The binder covers a surface of PqqA binding protein 2 from Pseudomonas putida where an exposed strand edge runs beside a hydrophobic patch bordered by helices. The binder is an antibody Fv. Nothing here is measured: all structures and outcomes come from a structure prediction model.

Target: MNLIDRQQALALGRGLRLDWEPRKACHVLLYAGGIIELNASAGWVLELLDGHSTVATVIDRLAQRFPNVPGLEEDVLAFLEVARAKSWIE

Starting design: VH: EVQLVQSGAEVKKPGASVKVSCKASGYVSRSNILHWVRQAPGQGLEWIGGILELFDAKIYRRKFQGRVTMTADTSTSTVYMELSSLRSEDTAVYYCAREGNSALRYWGQGTLVTVSS VL: DVQVTQSPSSLSASVGDRVTITCRSSQSVKRSDGIQVFSWYLHKPGKAPQLLIYEASNRASGVPDRFSGSGSGTDFTLTISSLQPEDFATYYCMQNLYFPVTFGQGTKVEIK

Computed backbone of the complex, before any changes:
Amino acid sequence: MNLIDRQQALALGRGLRLDWEPRKACHVLLYAGGIIELNASAGWVLELLDGHSTVATVIDRLAQRFPNVPGLEEDVLAFLEVARAKSWIE
Amino acid sequence: EVQLVQSGAEVKKPGASVKVSCKASGYVSRSNILHWVRQAPGQGLEWIGGILELFDAKIYRRKFQGRVTMTADTSTSTVYMELSSLRSEDTAVYYCAREGNSALRYWGQGTLVTVSS
Amino acid sequence: DVQVTQSPSSLSASVGDRVTITCRSSQSVKRSDGIQVFSWYLHKPGKAPQLLIYEASNRASGVPDRFSGSGSGTDFTLTISSLQPEDFATYYCMQNLYFPVTFGQGTKVEIK
């Protein structure tokens, strides 16, 4: 088990590209073997992963952009743990 | 303990669509992916895609991209997989499976889809 | 895509024999925390696949101790130490570190 360290910086995994799909009004993560459709907020989380900003900073920016979202930090951390386990981020 | 119960067998003509349901009983974490896997007669297991409730992520294999749509109804703990533009090669048993420890730990009973003219 | 090559495609053996099935992935399936994201399944006609081994070497609940898994990185082995009549089935390995999830092509074990 690798808990996300809030002081680490993360980036998209190698060979992955984040894009917007206007036909479905969703973010998509493109990988060599297919496509991952995500809701808009997952796309915003992934856009902030620049390899330099810490996870804590990413969460602060999201909270400023989306105030009054219950459980935002918990859901972001849970998503990042799954994404790292599946090599979507590194 | 998780049980997965799938909808019943379907017979379809080429060009039609099929929608298979997978209902979970017991606790299911939002962090655990539900996968769809099929087996055509005389063939091995083939992964189709999966759905992660967190951020409504829907992972599609390129082979099925454009023909498969997965949806979830959290109020009934049910996931659906719809496969369109059916061909005879799509004749298979379709399984849902819930991930645990990065393996496919819990499996539905399977849904036979037969595509014939 | 991570290719998973399974061998043999079939075998015949007698009750009591030691059976070995191997899988090789085209790239490492070792996660950054050291976990081998590799698993083995048993599939009998008319039944759902059954998880035997997860994380390369851990037996799932209820799986007899004659089943063992080993290996690391790209090379993985399922061993049945003393084959029983109920063990005739098709066996599959699977990697789940990288999408798409990929299976070996299967090994059909027939009892003489």
């Amino acid at each position: 088990m690798n808990l996300i360290d809030r002081q680490q910086a993360l980036a998209l995994g190698r060979g992955l590209r984040l894009d917007w799909e206007p036909r479905k009004a969703c973010h998509v993560l493109l990988y060599a073997g297919g496509i991952i459709e995500l809701n808009a907020s997952a796309g915003w989380v992934l856009e902030l992963l620049d390899g330099h900003s810490t996870v804590a900073t990413v969460i602060d920016r999201l909270a400023q952009r989306f105030p009054n979202v219950p459980g935002l930090e918990e859901d972001v951390l849970a998503f990042l743990e799954v994404a790292r386990a599946k090599s979507w981020i590194e | 303990e998780v049980q997965l119960v799938q909808s019943g067998a379907e017979v379809k003509k080429p060009g039609a669509s099929v929608k298979v349901s997978c209902k979970a009983s017991g606790y299911v974490s939002r962090s655990n992916i539900l996968h769809w896997v099929r087996q055509a007669p005389g063939q091995g297991l083939e992964w189709i895609g999966g759905i992660l409730e967190l951020f409504d992520a829907k992972i599609y294999r390129r082979k099925f991209q454009g023909r498969v749509t997965m949806t979830a109804d959290t109020s009934t703990s049910t996931v659906y997989m719809e496969l369109s533009s059916l061909r005879s090669e799509d004749t298979a048993v379709y399984y849902c499976a819930r991930e645990g420890n990065s393996a496919l730990r819990y499996w539905g009973q399977g849904t036979l889809v037969t595509v014939s003219s | 895509d991570v290719q998973v090559t399974q061998s043999p495609s079939s075998l015949s053996a007698s009750v009591g024999d030691r059976v070995t099935i191997t899988c090789r992935s085209s790239q490492s399936v070792k996660r950054s925390d050291g976990i081998q994201v590799f698993s083995w399944y048993l599939h009998k006609p008319g039944k759902a696949p059954q998880l035997l081994i997860y994380e390369a070497s851990n037996r799932a609940s209820g799986v007899p101790d004659r089943f063992s898994g080993s290996g690391s990185g790209t090379d993985f082995t399922l061993t049945i130490s003393s084959l029983q009549p109920e063990d005739f089935a098709t066996y599959y390995c699977m990697q789940n570190l990288y999408f798409p999830v990929t299976f070996g092509q299967g090994t059909k074990v027939e009892i003489k």

H: and L: mark the binder's heavy and light chains, and target residues have no prefix. Numbering is sequential along each chain. Each mutant is made from and compared with the running best, initially the starting design.

## Mutant 1

What does K to F at position H:58, in CDR-H2, do?

Prediction: Essentially no change. Both residues hydrogen-bond to E37 backbone to backbone, which may explain why an aromatic side chain can replace a charged one.

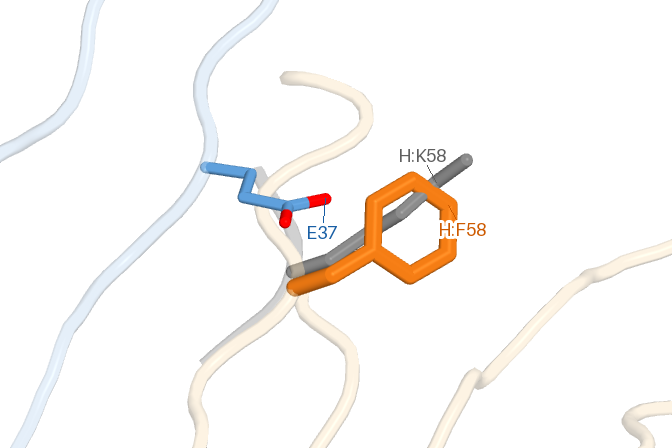
K to F at position H:58 beside E37, with the old side chain gray, the new orange and the target blue. The close-ups each come from a single predicted structure, whose polar contacts are dashed; a bond that most other predictions lack is treated as absent in the text.

## Mutant 2

What follows from I to D at position H:33 (CDR-H1) and P to L at L:100 (CDR-L3)?

Prediction: The pair is expected to hurt greatly. H:I33 originally grazes K86, and L:P100 grazes Y31 and G33. The mutant cannot be placed reliably, so its contacts offer no explanation.

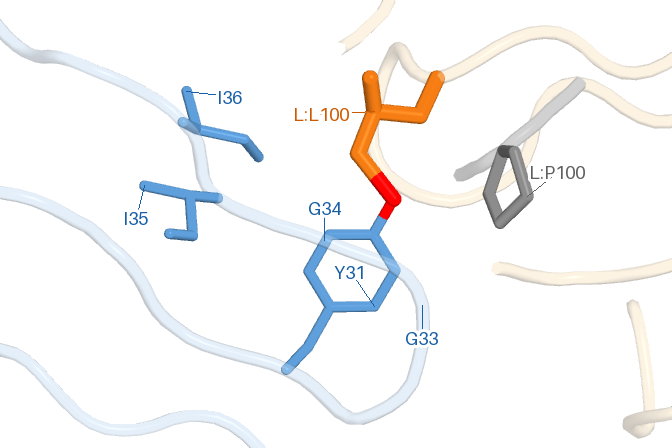
P to L at position L:100, with Y31 and G33.

## Mutant 3

How does A to I at position H:57, in CDR-H2, fare?

Prediction: It comes out behind. Alanine only brushes the target, while isoleucine presses against L38, F79 and W88. However, H:L52 and H:L54 lose hydrophobic contacts and H:R30 loses its salt bridge to D75, suggesting that the added bulk displaces its neighbors.

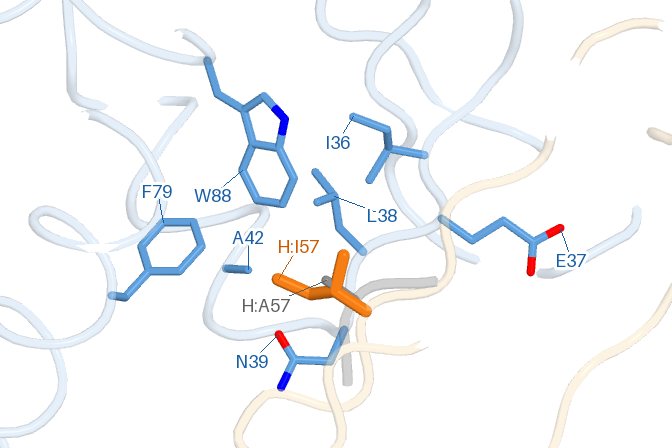
A to I at position H:57, with L38, F79 and W88.

## Mutant 4

What about R to E at position H:30 (CDR-H1) with A to Y at H:57?

Prediction: This mutant is far less likely to bind, by the model, and has no dependable pose. Glutamate may repel D75, the arginine's former partner, and tyrosine may crowd the alanine's site.

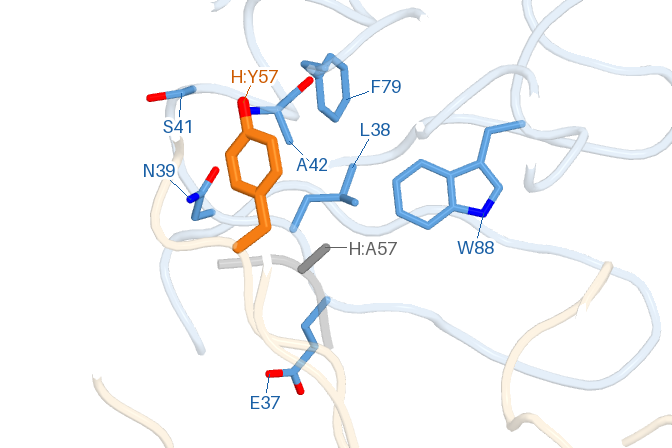
A to Y at position H:57, with L38, F79 and W88.

## Mutant 5

What comes of F to N at position H:55 (CDR-H2), S to Y at H:102 (CDR-H3), and, in CDR-L3, Y to Q at L:98 and F to D at L:99?

Prediction: Together they are expected to hurt. H:N55 keeps A42 and F79 but loses D75 and V76, L:Q98 leaves S87, and H:Y102 just reaches A85. L:D99 gives up W88 and forms a salt bridge with K86, while H:E99 loses its own. Lost aromatic packing is a plausible cause.

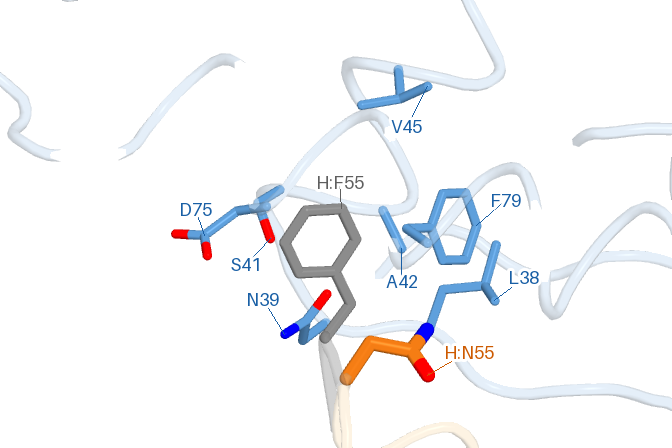
F to N at position H:55, with N39, A42 and F79.

## Mutant 6

How do Y to E at position L:98 and P to L at L:100 compare?

Prediction: They come out behind. Glutamate only skims S87, where tyrosine rests firmly, and leucine adds no close contact. H:I59 and H:Y60 also lose contacts with Y31, so the disturbance seems to spread beyond CDR-L3.

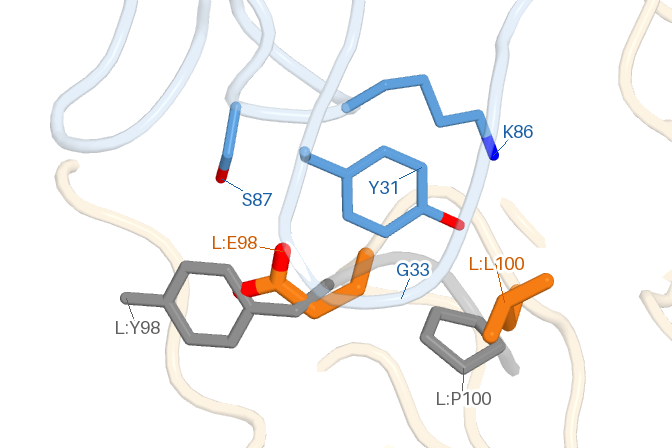
Y to E at position L:98 and P to L at L:100, with Y31 and S87.

## Mutant 7

What happens with A to I at position H:57, K to L at H:58, R to K at H:105 (CDR-H3) and R to Q at L:31 (CDR-L1)?

Prediction: Binding is much less likely, by the model. Beforehand, H:57 and H:58 lie along the target strand, L:R31 brushes A85 and H:R105 has no stable contact. No trustworthy pose remains to reveal which edit matters.

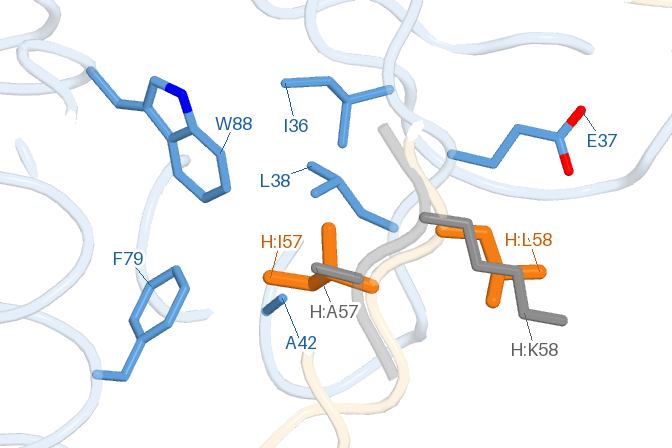
A to I at position H:57 and K to L at H:58, with E37 and L38.

## Mutant 8

What is the effect of L to N at position H:52 and F to S at H:55 (CDR-H2), plus R to I at L:31 and D to N at L:33 (CDR-L1)?

Prediction: The mutant falls far behind, and its placement is uncertain. H:L52 originally meets V82, H:F55 nestles among A42, V76 and F79, and L:D33 touches N2. Polar replacements in CDR-H2 probably suit the hydrophobic patch poorly.

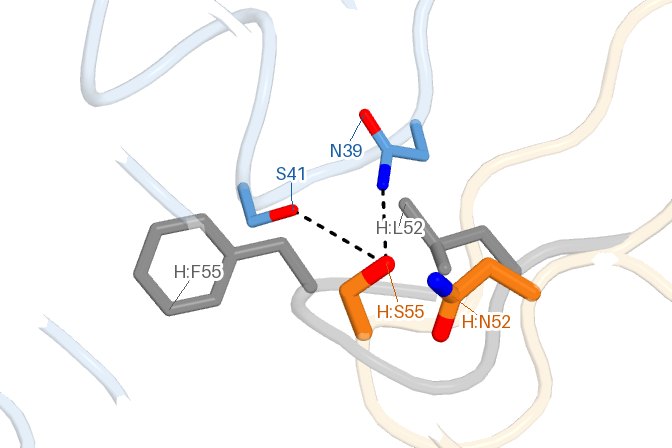
F to S at position H:55 and L to N at H:52 near N39 and S41, with the old binder overlaid on the new pose.

## Mutant 9

Where does I to M at position H:59, in CDR-H2, leave the design?

Prediction: About level. Methionine keeps isoleucine's contacts with I36 and W88 but not Y31, so another hydrophobic side chain appears tolerable. The starting design remains the running best.

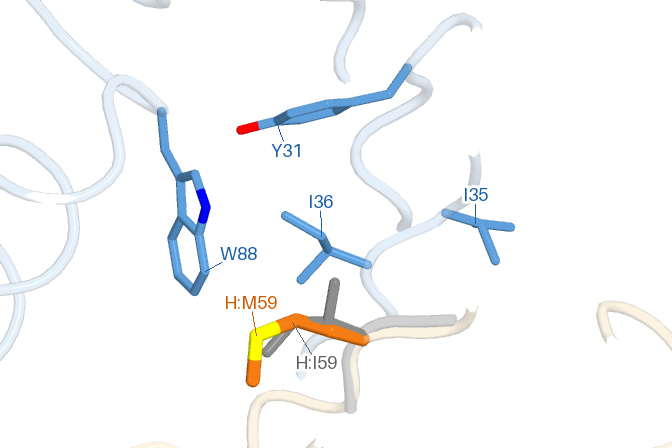
I to M at position H:59, with Y31, I36 and W88.

## Mutant 10

What do E to L at position H:53 and A to T at H:57, both in CDR-H2, do?

Prediction: They are expected to help greatly, and this becomes the running best. Threonine settles against L38 and W88, which alanine only brushes, and L:N96 gains a hydrogen bond to K86. Threonine may fill the space without isoleucine's crowding. Neither residue at H:53 holds a target contact, but the edits share the credit because neither is tested alone.

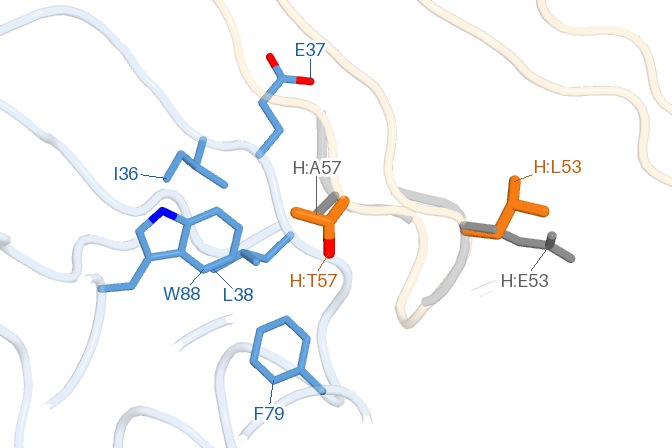
A to T at position H:57 and E to L at H:53, with L38 and W88.

## Mutant 11

What about T to I at position H:57, K to L at H:58, V to S at L:37 (CDR-L1) and L to K at L:97 (CDR-L3)?

Prediction: This set comes out behind. H:I57 reaches further, to A42 and F79, while H:F55 loses its backbone-to-backbone bond with N39. Contacts at the other edited positions are unchanged, so crowding by isoleucine is again plausible.

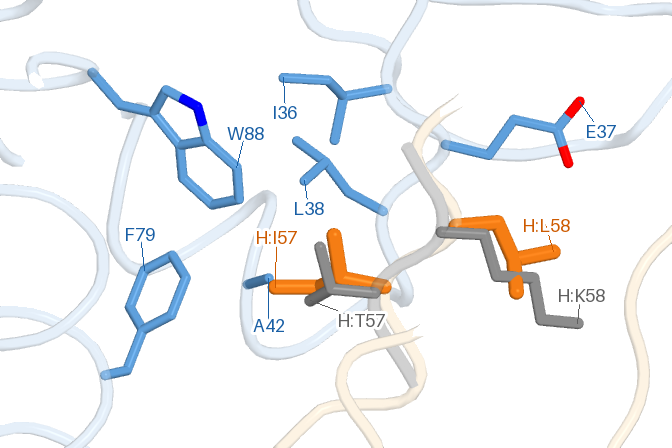
T to I at position H:57 and K to L at H:58, with E37, A42 and F79.

## Mutant 12

How do S to T at position H:102, L to F at H:104 and R to A at H:105 (CDR-H3) fare alongside Q to E at L:36 (CDR-L1)?

Prediction: They come out slightly ahead and are carried forward. None of these positions steadily touches the target before or after, and L:R31 loses contact with A85, so the contacts leave the gain unexplained.

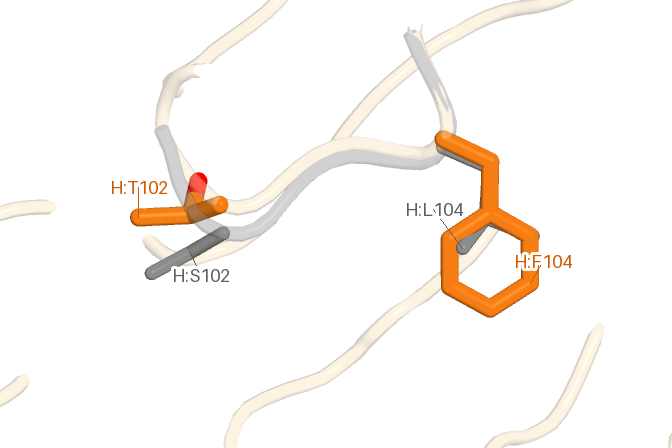
S to T at position H:102 and L to F at H:104, with no target residue close enough to draw.

## Mutant 13

What follows from L to E at position L:97?

Prediction: It is expected to hurt, though with some doubt. Both side chains merely skim A85, K86 and S87. Neighboring L:Y98 loses its hold on S87, perhaps because the new charge unsettles the loop.

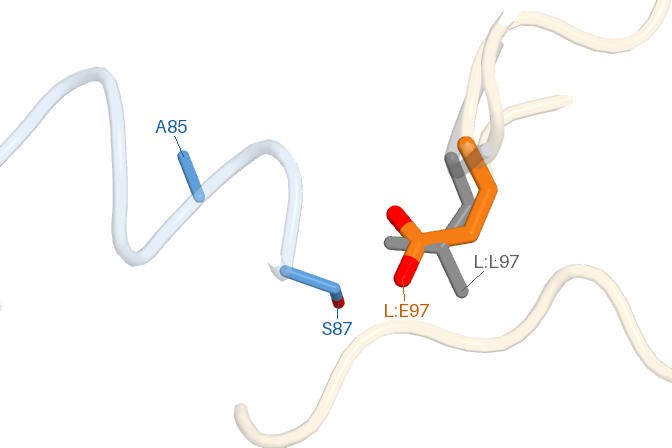
L to E at position L:97, with A85 and S87.

## Mutant 14

How does K to N at position H:58 compare?

Prediction: By the model, it is far less likely to bind. The backbone bond to E37 disappears, the binder shifts, and H:L52, H:L54 and H:F55 lose contacts. Asparagine favors strand geometry less than lysine, phenylalanine or leucine, which may explain the difference.

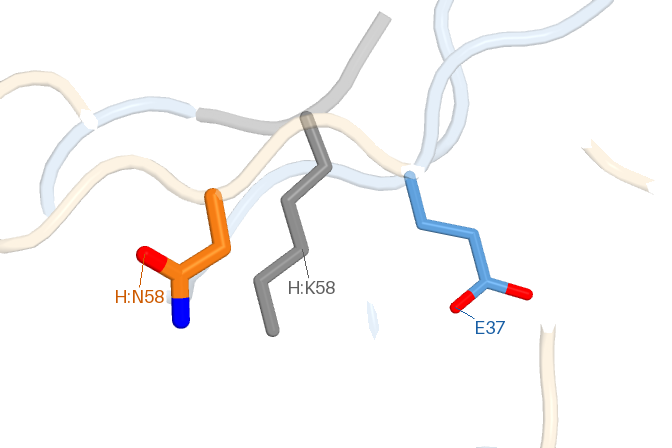
K to N at position H:58, with E37.

## Mutant 15

What does S to Q at position L:32, in CDR-L1, do?

Prediction: The edit is expected to help and joins the running best. Serine only grazes M1, whereas glutamine lies against R84 and hydrogen-bonds to it, probably thanks to its longer reach. L:R31 and L:D33 also gain contact with L3.

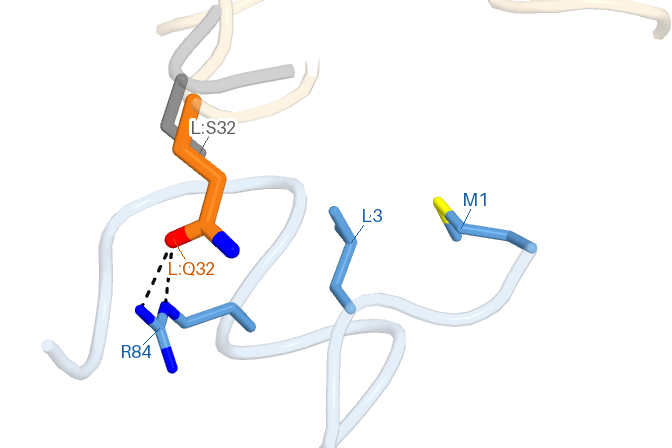
S to Q at position L:32, with M1, L3 and R84.

## Mutant 16

What comes of V to T at position H:28 (CDR-H1), F to M at H:55, K to L at H:58 and Y to F at L:98?

Prediction: No clear change, so the running best stands. H:M55 still covers A42 and F79, though not D75 or V76. H:L58 keeps the E37 bond, L:F98 stays against S87, and H:28 remains off the interface. These replacements seem to preserve the main roles.

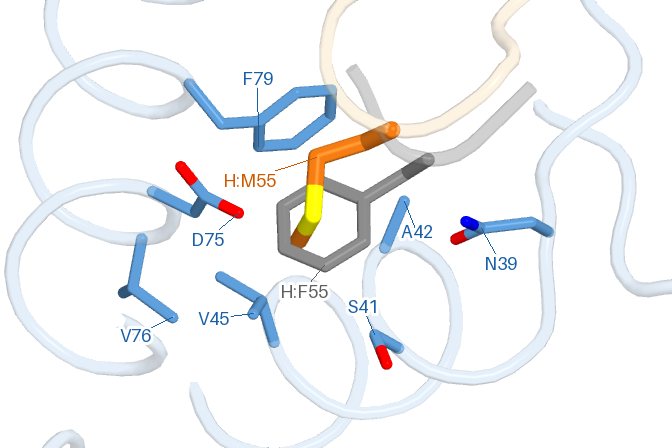
F to M at position H:55, with S41, A42 and F79.

## What the target wants

The overall best is mutant 15, which also carries the edits of mutants 10 and 12 and comes out far ahead of the start in the prediction.

Final design: VH: EVQLVQSGAEVKKPGASVKVSCKASGYVSRSNILHWVRQAPGQGLEWIGGILLLFDTKIYRRKFQGRVTMTADTSTSTVYMELSSLRSEDTAVYYCAREGNTAFAYWGQGTLVTVSS VL: DVQVTQSPSSLSASVGDRVTITCRSSQSVKRQDGIEVFSWYLHKPGKAPQLLIYEASNRASGVPDRFSGSGSGTDFTLTISSLQPEDFATYYCMQNLYFPVTFGQGTKVEIK

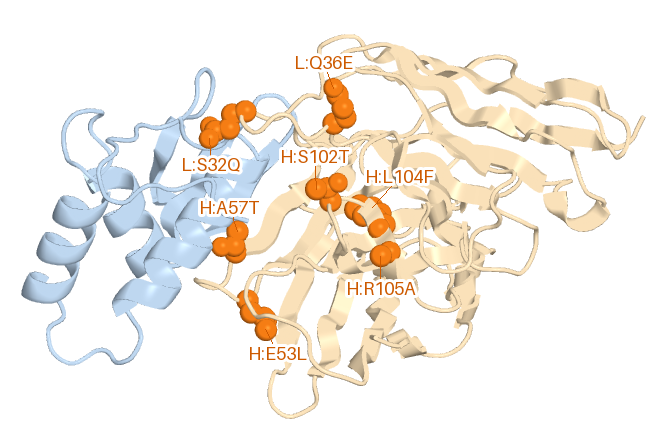
The final complex, with the target pale blue, the binder pale orange and side chains that differ from the start as orange spheres.

The predictions favor hydrophobic side chains at H:52, H:54, H:55 and H:59, covering the patch around F79, V82 and W88. Phenylalanine or methionine suits H:55, while H:57 does best with modestly sized threonine, tested alongside H:L53. Backbone bonds from H:F55, H:K58 and the framework residues H:Y60 and H:R62 follow the target from N39 to G33, apparently requiring a strand-compatible residue at H:58.

Around this core, the favored design keeps aromatics at L:98 and L:99, salt bridges from H:R30 to D75 and H:E99 to K86, and glutamine at L:32 reaching R84. The predictions discourage bulk at H:57 and asparagine at H:58. More tentatively, they also discourage small polar residues at H:55 and acidic ones in CDR-L3.